# Side-chain chemistry at a nanobody interface with a sigma-70 region 4 protein

A surface that places acidic side chains beside exposed leucines poses a chemical problem: a binder must cover the hydrocarbon without stranding charges away from water. Such a site, largely helical, was presented to a nanobody by an RNA polymerase sigma-70 region 4 domain-containing protein. All structures and binding outcomes were computed, and none was measured.

Target sequence: MSRTYTTADIIQAAQWIWNGGPWKPSVEPGMPPPPTAPQHHGNNIVTMIDLQLAIDDYTLTCEPSKQRKHLARLAAFREVYGYDQTYATAAQRLGITRQTVKQWADQTLMTLTEYANSTYYMPDDNEGMA

Starting nanobody: EVQLVESGGGLVQPGGSLRLSCAASGFTVSNNAMSWVRQAPGKGLEWIGRIARSGRIGYNPSLKSLVTISRDNSKNTLYLQMNSLRAEDTATYYCATLTLDILTLYIMAYWGQGTTVTVSS

The two are predicted to dock like this:
Amino acid sequence: MSRTYTTADIIQAAQWIWNGGPWKPSVEPGMPPPPTAPQHHGNNIVTMIDLQLAIDDYTLTCEPSKQRKHLARLAAFREVYGYDQTYATAAQRLGITRQTVKQWADQTLMTLTEYANSTYYMPDDNEGMA
Amino acid sequence: EVQLVESGGGLVQPGGSLRLSCAASGFTVSNNAMSWVRQAPGKGLEWIGRIARSGRIGYNPSLKSLVTISRDNSKNTLYLQMNSLRAEDTATYYCATLTLDILTLYIMAYWGQGTTVTVSS
Repeated sequence: MSRTYTTADIIQAAQWIWNGGPWKPSVEPGMPPPPTAPQHHGNNIVTMIDLQLAIDDYTLTCEPSKQRKHLARLAAFREVYGYDQTYATAAQRLGITRQTVKQWADQTLMTLTEYANSTYYMPDDNEGMA
Repeated sequence: EVQLVESGGGLVQPGGSLRLSCAASGFTVSNNAMSWVRQAPGKGLEWIGRIARSGRIGYNPSLKSLVTISRDNSKNTLYLQMNSLRAEDTATYYCATLTLDILTLYIMAYWGQGTTVTVSS
């Protein structure tokens, strides 16, 4: 059975990877804070692993000529969704426009969500083929 | 300490097939992205393909029909199957492990010593 991650699931995983988790003292706009500890600790670990694998697919298995482009776009994604920075702050740090940050971060979010929802398994050690 | 040892190179006739191996020690192949590259005499490095931790494989489009990458996690070994070999496939073949440092976005690579394939009559 394949996983069905939303972009919100991927954002939460990115915050766990780069910012220590989505549980911050402040509340999200328009949402009350949860009254207890995060309800998805086990799911967060699985989602973090799947996001890390998607990042590998995006950066390490692409053609080498595309790798620099993918790393730049991953940097925008990390600033906005991992570090929870505004587009303006991320733009200043990366030396690109706010519009480009938004485009790259959102496109990368969609692509990583797609990769995380793809069904891949490691080749069975006993099969010897991928 | 990380080591990668390629083997299986040698002399092969045009049209032949060859399977290269890359035995890993000091790390687990399934926990890392792995890559095959080659360098023909007097030429630059040419990427053959990479296998991610997930098992997703990316191939050089010009070689995709001629090569297959696989791994055997029980032997901690990466393989490159090559078919329909031609003289231009004469090269030293290297495997590499790749890791991404997510804090710096720096990609670290560890390379093997290489194994030489000669395609000649």

Residues were numbered sequentially along each chain, without an antibody scheme. Initially, the nanobody's CDR2 loop faced target Leu53, Asp56 and Asp57, while CDR3 reached from target Leu60 to Arg78 and Trp18. At each step, a script mutated the template, the best design so far. All mutations were in the nanobody.

## Alanine at 58, proline at 107

Glycine 58 to alanine with isoleucine 107 to proline made binding far less likely, by the model. Ile107 had rested against target Leu60, Gln67 and Leu71, while Gly58 grazed Thr61. No reliable pose emerged. Proline may have distorted CDR3, although its effect was not isolated.

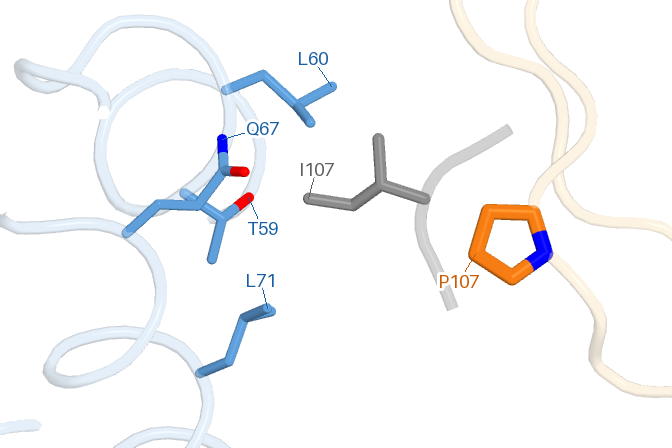
Isoleucine 107 (gray) to proline (orange), overlaid on the template's pose beside target Leu60, Gln67 and Leu71 (blue). Dashes in these pictures mark polar contacts in a single prediction; only those that persist from model to model count as bonds in the text.

## Tyrosine at 57, histidine at 107

With isoleucine 57 to tyrosine and isoleucine 107 to histidine, the model found binding far less likely. Ile57 had lacked a steady partner, so the unresolved pose may have reflected polar histidine meeting the target leucines. Tyrosine could also have contributed.

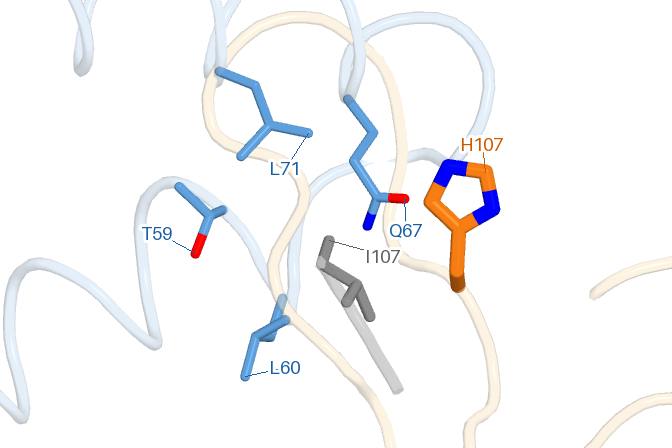
Isoleucine 107 to histidine, overlaid on the template's pose near target Leu60 and Leu71.

## Histidine at 58, isoleucine at 98

Glycine 58 to histidine and leucine 98 to isoleucine lowered the predicted likelihood of binding. The original residues had only brushed target Thr61 and Leu60, respectively, and these marginal contacts did not explain why the pose became uncertain.

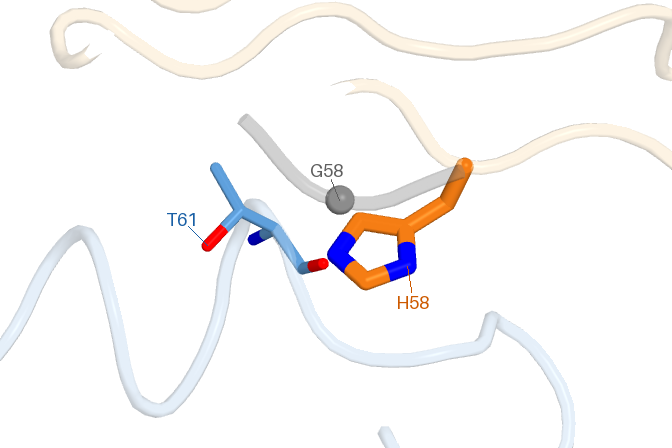
Glycine 58 to histidine beside target Thr61.

## Glutamine at 58, tryptophan at 103

Glycine 58 to glutamine with leucine 103 to tryptophan left modelled binding about as likely as before. Gln58 made only glancing contact. Trp103 retained the backbone hydrogen bond to target Arg78 and leaned on Trp18 and Tyr83, but the pose shifted and nanobody Ile102 left target Ile17. Gains and losses apparently cancelled, and the template was retained.

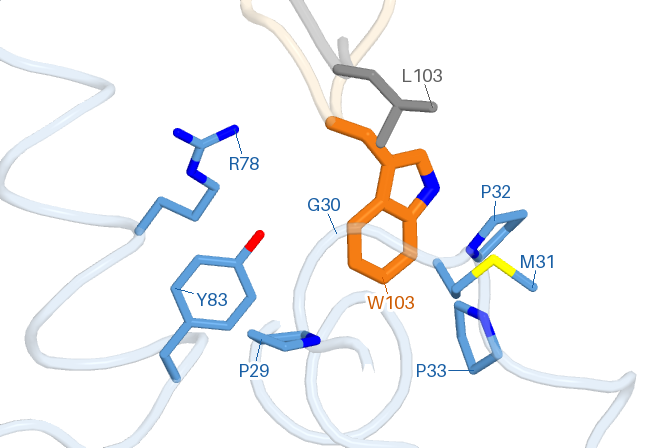
Leucine 103 to tryptophan near target Arg78 and Tyr83.

## Tyrosine at 54

Serine 54 to tyrosine gave a design far less likely to bind, by the model. Serine had touched target Leu53 and hydrogen-bonded to Asp57. The variant could not be placed confidently, suggesting that a rigid aromatic ring fitted poorly there.

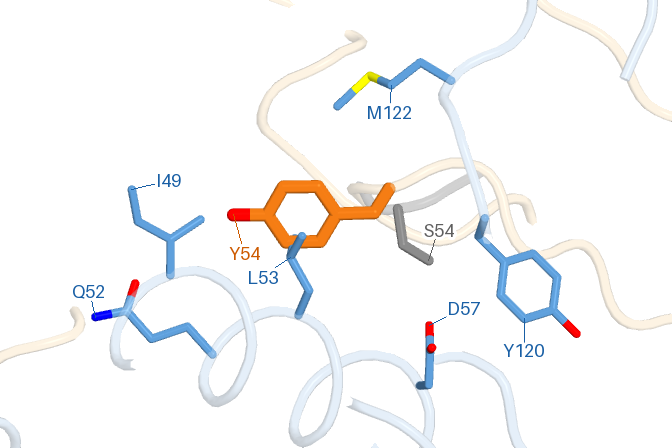
Serine 54 to tyrosine, overlaid on the template's pose near target Leu53, Asp57 and Tyr120.

## Threonine at 30, aspartate at 105

After serine 30 to threonine and leucine 105 to aspartate, predicted binding was far less likely. Ser30 had made no steady contact, whereas Leu105 lay against target Leu74, Ala75 and Arg78. No dependable pose remained, plausibly because burying a carboxylate was costly even near arginine.

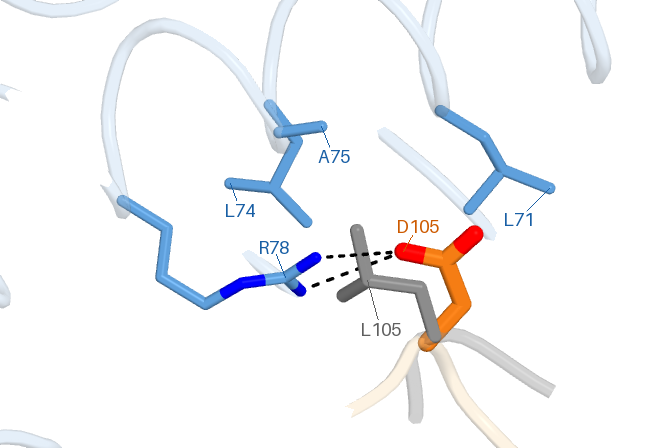
Leucine 105 to aspartate beside target Leu74, Ala75 and Arg78.

## Tyrosine at 100

Leucine 100 to tyrosine sharply reduced the modelled likelihood of binding. Leucine had nestled against target Thr59 and Leu60, and the variant had no clear placement. The larger, hydroxyl-bearing ring probably exceeded the available space.

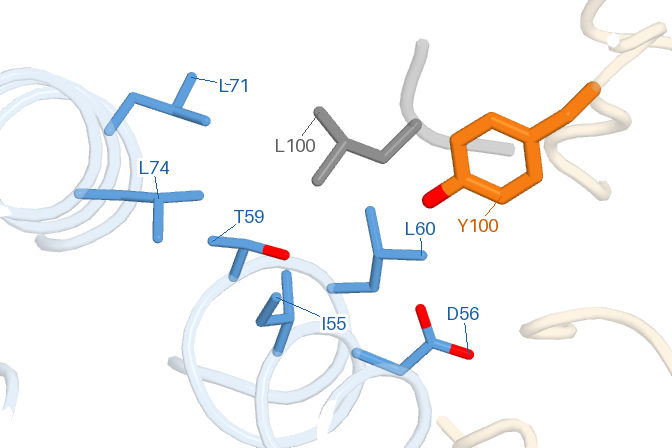
Leucine 100 to tyrosine, overlaid on the template's pose near target Thr59 and Leu60.

## Lysine at 51

Isoleucine 51 to lysine was less likely to bind, by the model. Ile51 had scarcely reached target Thr61, so lost contact hardly explained the uncertain pose. Lysine may instead have disturbed the packing beneath CDR2.

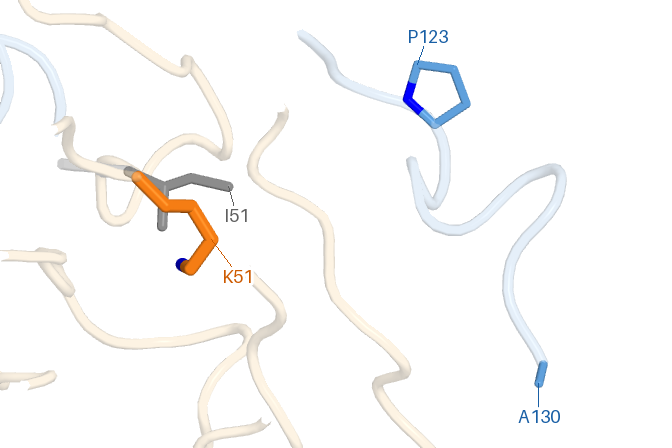
Isoleucine 51 to lysine, with target Pro123 and Ala130.

## Valine at 58

Glycine 58 to valine left the predicted likelihood of binding essentially unchanged. Val58 and nanobody Ala52 settled against target Thr61, and nanobody Arg50 against target Pro64. Perhaps offsetting this, nanobody Arg56 lost its salt bridge to target Asp57 and hydrogen bond to Ser118. The starting design remained the template.

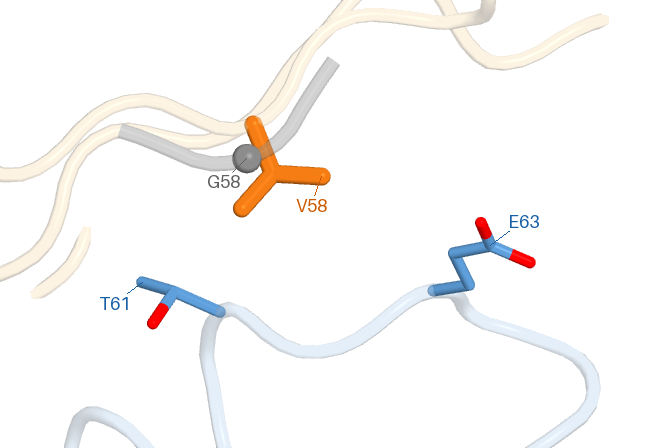
Glycine 58 to valine beside target Thr61 and Glu63.

## Arginine at 54

Serine 54 to arginine made binding more likely, by the model, and gave the new template. Arg54 kept contact with target Leu53, formed a salt bridge with Asp57, and reached Tyr120 and the Tyr115 backbone. Nanobody Arg56 exchanged its bonds to target Asp57 and Ser118 for packing and hydrogen bonding with Tyr115. Since tyrosine at 54 had fared badly, charge and flexibility probably mattered more than size.

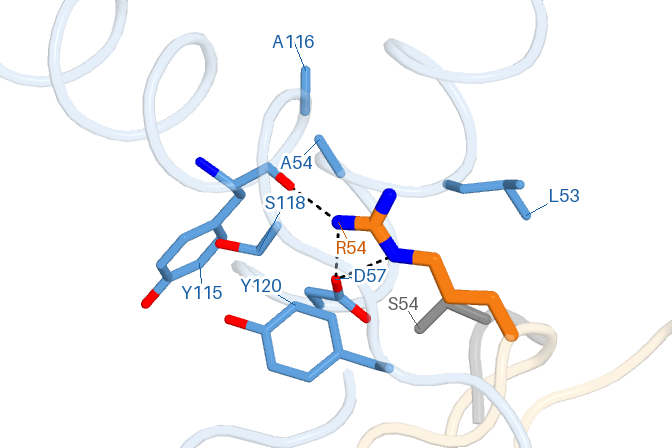
Serine 54 to arginine among target Leu53, Asp57, Tyr115 and Tyr120.

## Tyrosine at 53

For arginine 53 to tyrosine, the model judged binding far less likely. Arg53 had lain along target Leu53 and formed a salt bridge with Asp56. Neutral tyrosine could not supply that pairing, which may explain why no convincing pose appeared.

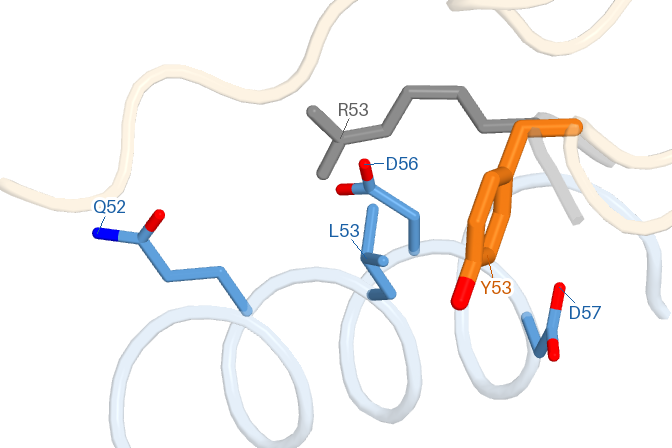
Arginine 53 to tyrosine beside target Leu53 and Asp56.

## Arginine at 103, glutamate at 109

Leucine 103 to arginine and alanine 109 to glutamate raised the predicted likelihood of binding, and both entered the template. Arg103 preserved the backbone hydrogen bond to target Arg78, while position 109 remained without a steady partner. Nanobody Arg54 lost contact with target Tyr120, and nanobody Arg56 its hydrogen bond to target Tyr115. The contacts did not explain the gain.

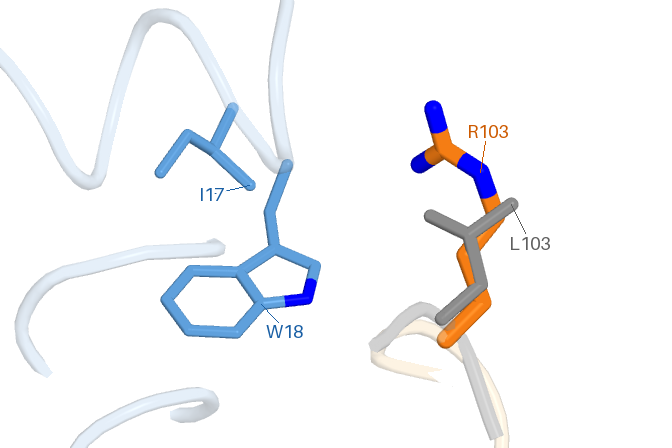
Leucine 103 to arginine near target Ile17 and Trp18.

## Tyrosine at 50

Arginine 50 to tyrosine left the nanobody far less likely to bind, by the model. In this template, Arg50 had rested on target Leu60. The variant's pose was unresolved, perhaps because a stiff ring could not follow arginine's path.

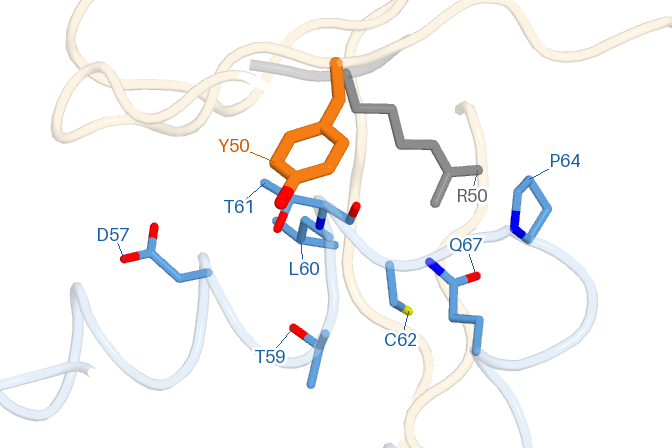
Arginine 50 to tyrosine, overlaid on the template's pose near target Leu60 and Thr61.

## Alanine at 98, glutamate at 106

With leucine 98 to alanine and tyrosine 106 to glutamate, modelled binding became more likely, and both were carried forward. Position 98 still only grazed target Leu60, and 106 still lacked steady contact. However, nanobody Arg50 regained a hydrogen bond to the backbone of target Leu60, and nanobody Arg103 gained one to that of target Ile17. The benefit seemed indirect and could have come from either mutation.

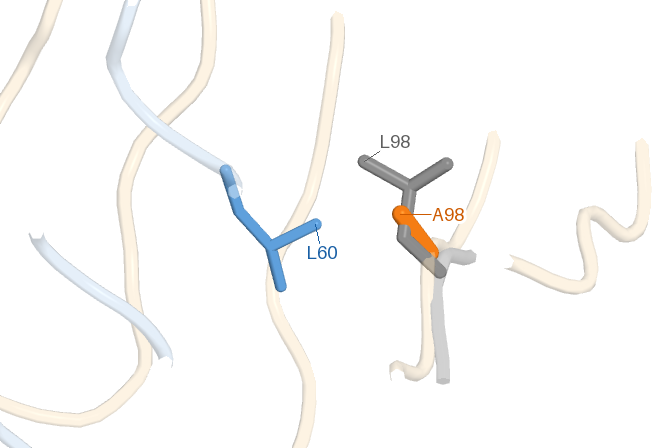
Leucine 98 to alanine beside target Leu60.

## Serine at 53, lysine at 56

Arginine 53 to serine with arginine 56 to lysine greatly lowered the predicted likelihood of binding. Ser53 lost the salt bridge to target Asp56 and merely brushed Leu53. Arg56 had contacted target Asp57 and hydrogen-bonded to Thr61, Tyr115 and Tyr120, whereas lysine only lay against Tyr120. Charge alone apparently could not replace the branched guanidinium group, although the mutations were not separated.

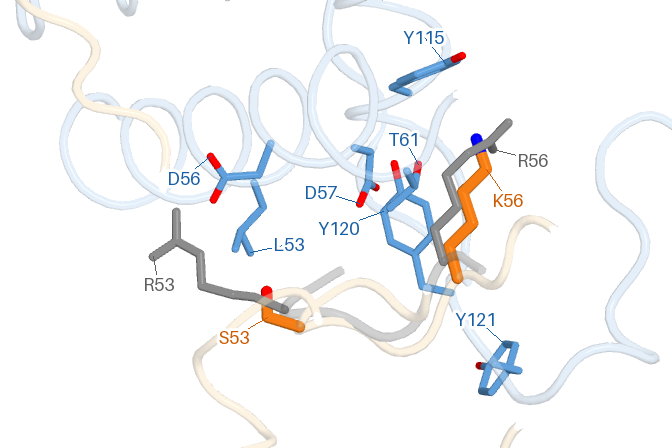
Arginine 53 to serine and arginine 56 to lysine near target Asp56, Thr61, Tyr115 and Tyr120.

## Serine at 54, glutamate at 107

Arginine 54 to serine and isoleucine 107 to glutamate made binding far less likely, by the model. This step removed the salt-bridging arginine beside target Asp57 and put a charge where isoleucine had met target Leu60 and Gln67. Either could have accounted for the absence of a reliable pose.

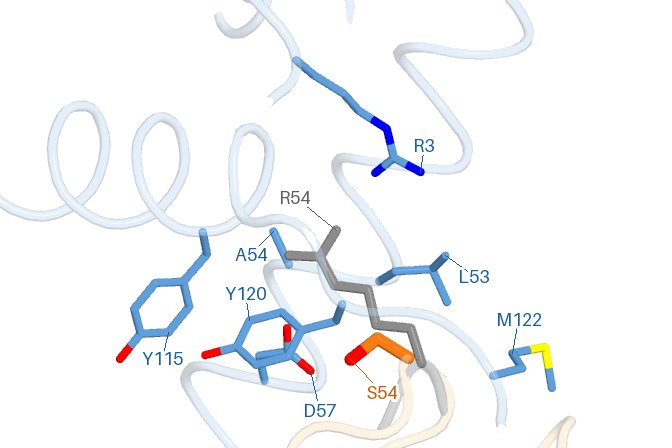
Arginine 54 to serine, overlaid on the template's pose near target Asp57, Tyr115 and Tyr120.

## The final design and the target's preferences

The best design combined serine 54 to arginine, leucine 98 to alanine, leucine 103 to arginine, tyrosine 106 to glutamate and alanine 109 to glutamate. By the model, it was far more likely to bind than the start, and its interface was confidently predicted.

Final nanobody: EVQLVESGGGLVQPGGSLRLSCAASGFTVSNNAMSWVRQAPGKGLEWIGRIARRGRIGYNPSLKSLVTISRDNSKNTLYLQMNSLRAEDTATYYCATATLDIRTLEIMEYWGQGTTVTVSS

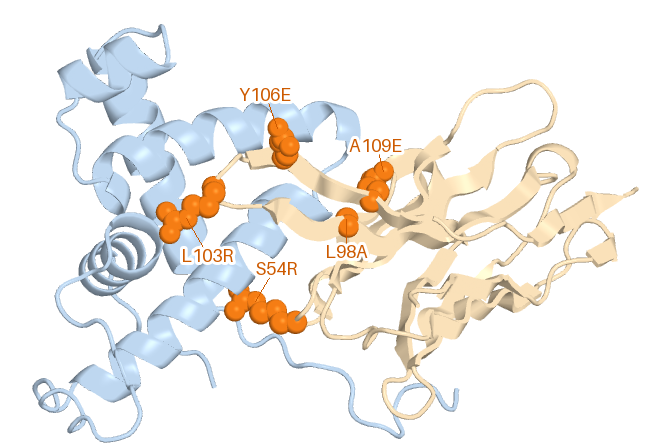
The final complex, with the target pale blue, the nanobody pale orange and the mutated side chains as orange spheres.

The predictions favored an arginine-rich CDR2. Nanobody Arg53 and Arg54 paired with target Asp56 and Asp57, while nanobody Arg50 and Arg56 hydrogen-bonded to the target's Leu60 backbone and its Thr61, Tyr115 and Tyr120 patch, respectively. In CDR3, they favored aliphatic Leu100, Leu105 and Ile107 against the target helices, with the backbone at 102 and 103 bonded to target Arg78. Nanobody Ala33, Trp47 and Pro61 also made contact but were never varied.

Position 58 tolerated valine or glutamine without gain, and glutamates appeared in improved designs only where steady contact was absent. The predictions argued against tyrosine at 50, 53, 54 or 100 and lysine at 51. Less directly, through paired mutations, they also argued against removing the CDR2 arginines, placing aspartate at 105, or placing proline or polar residues at 107.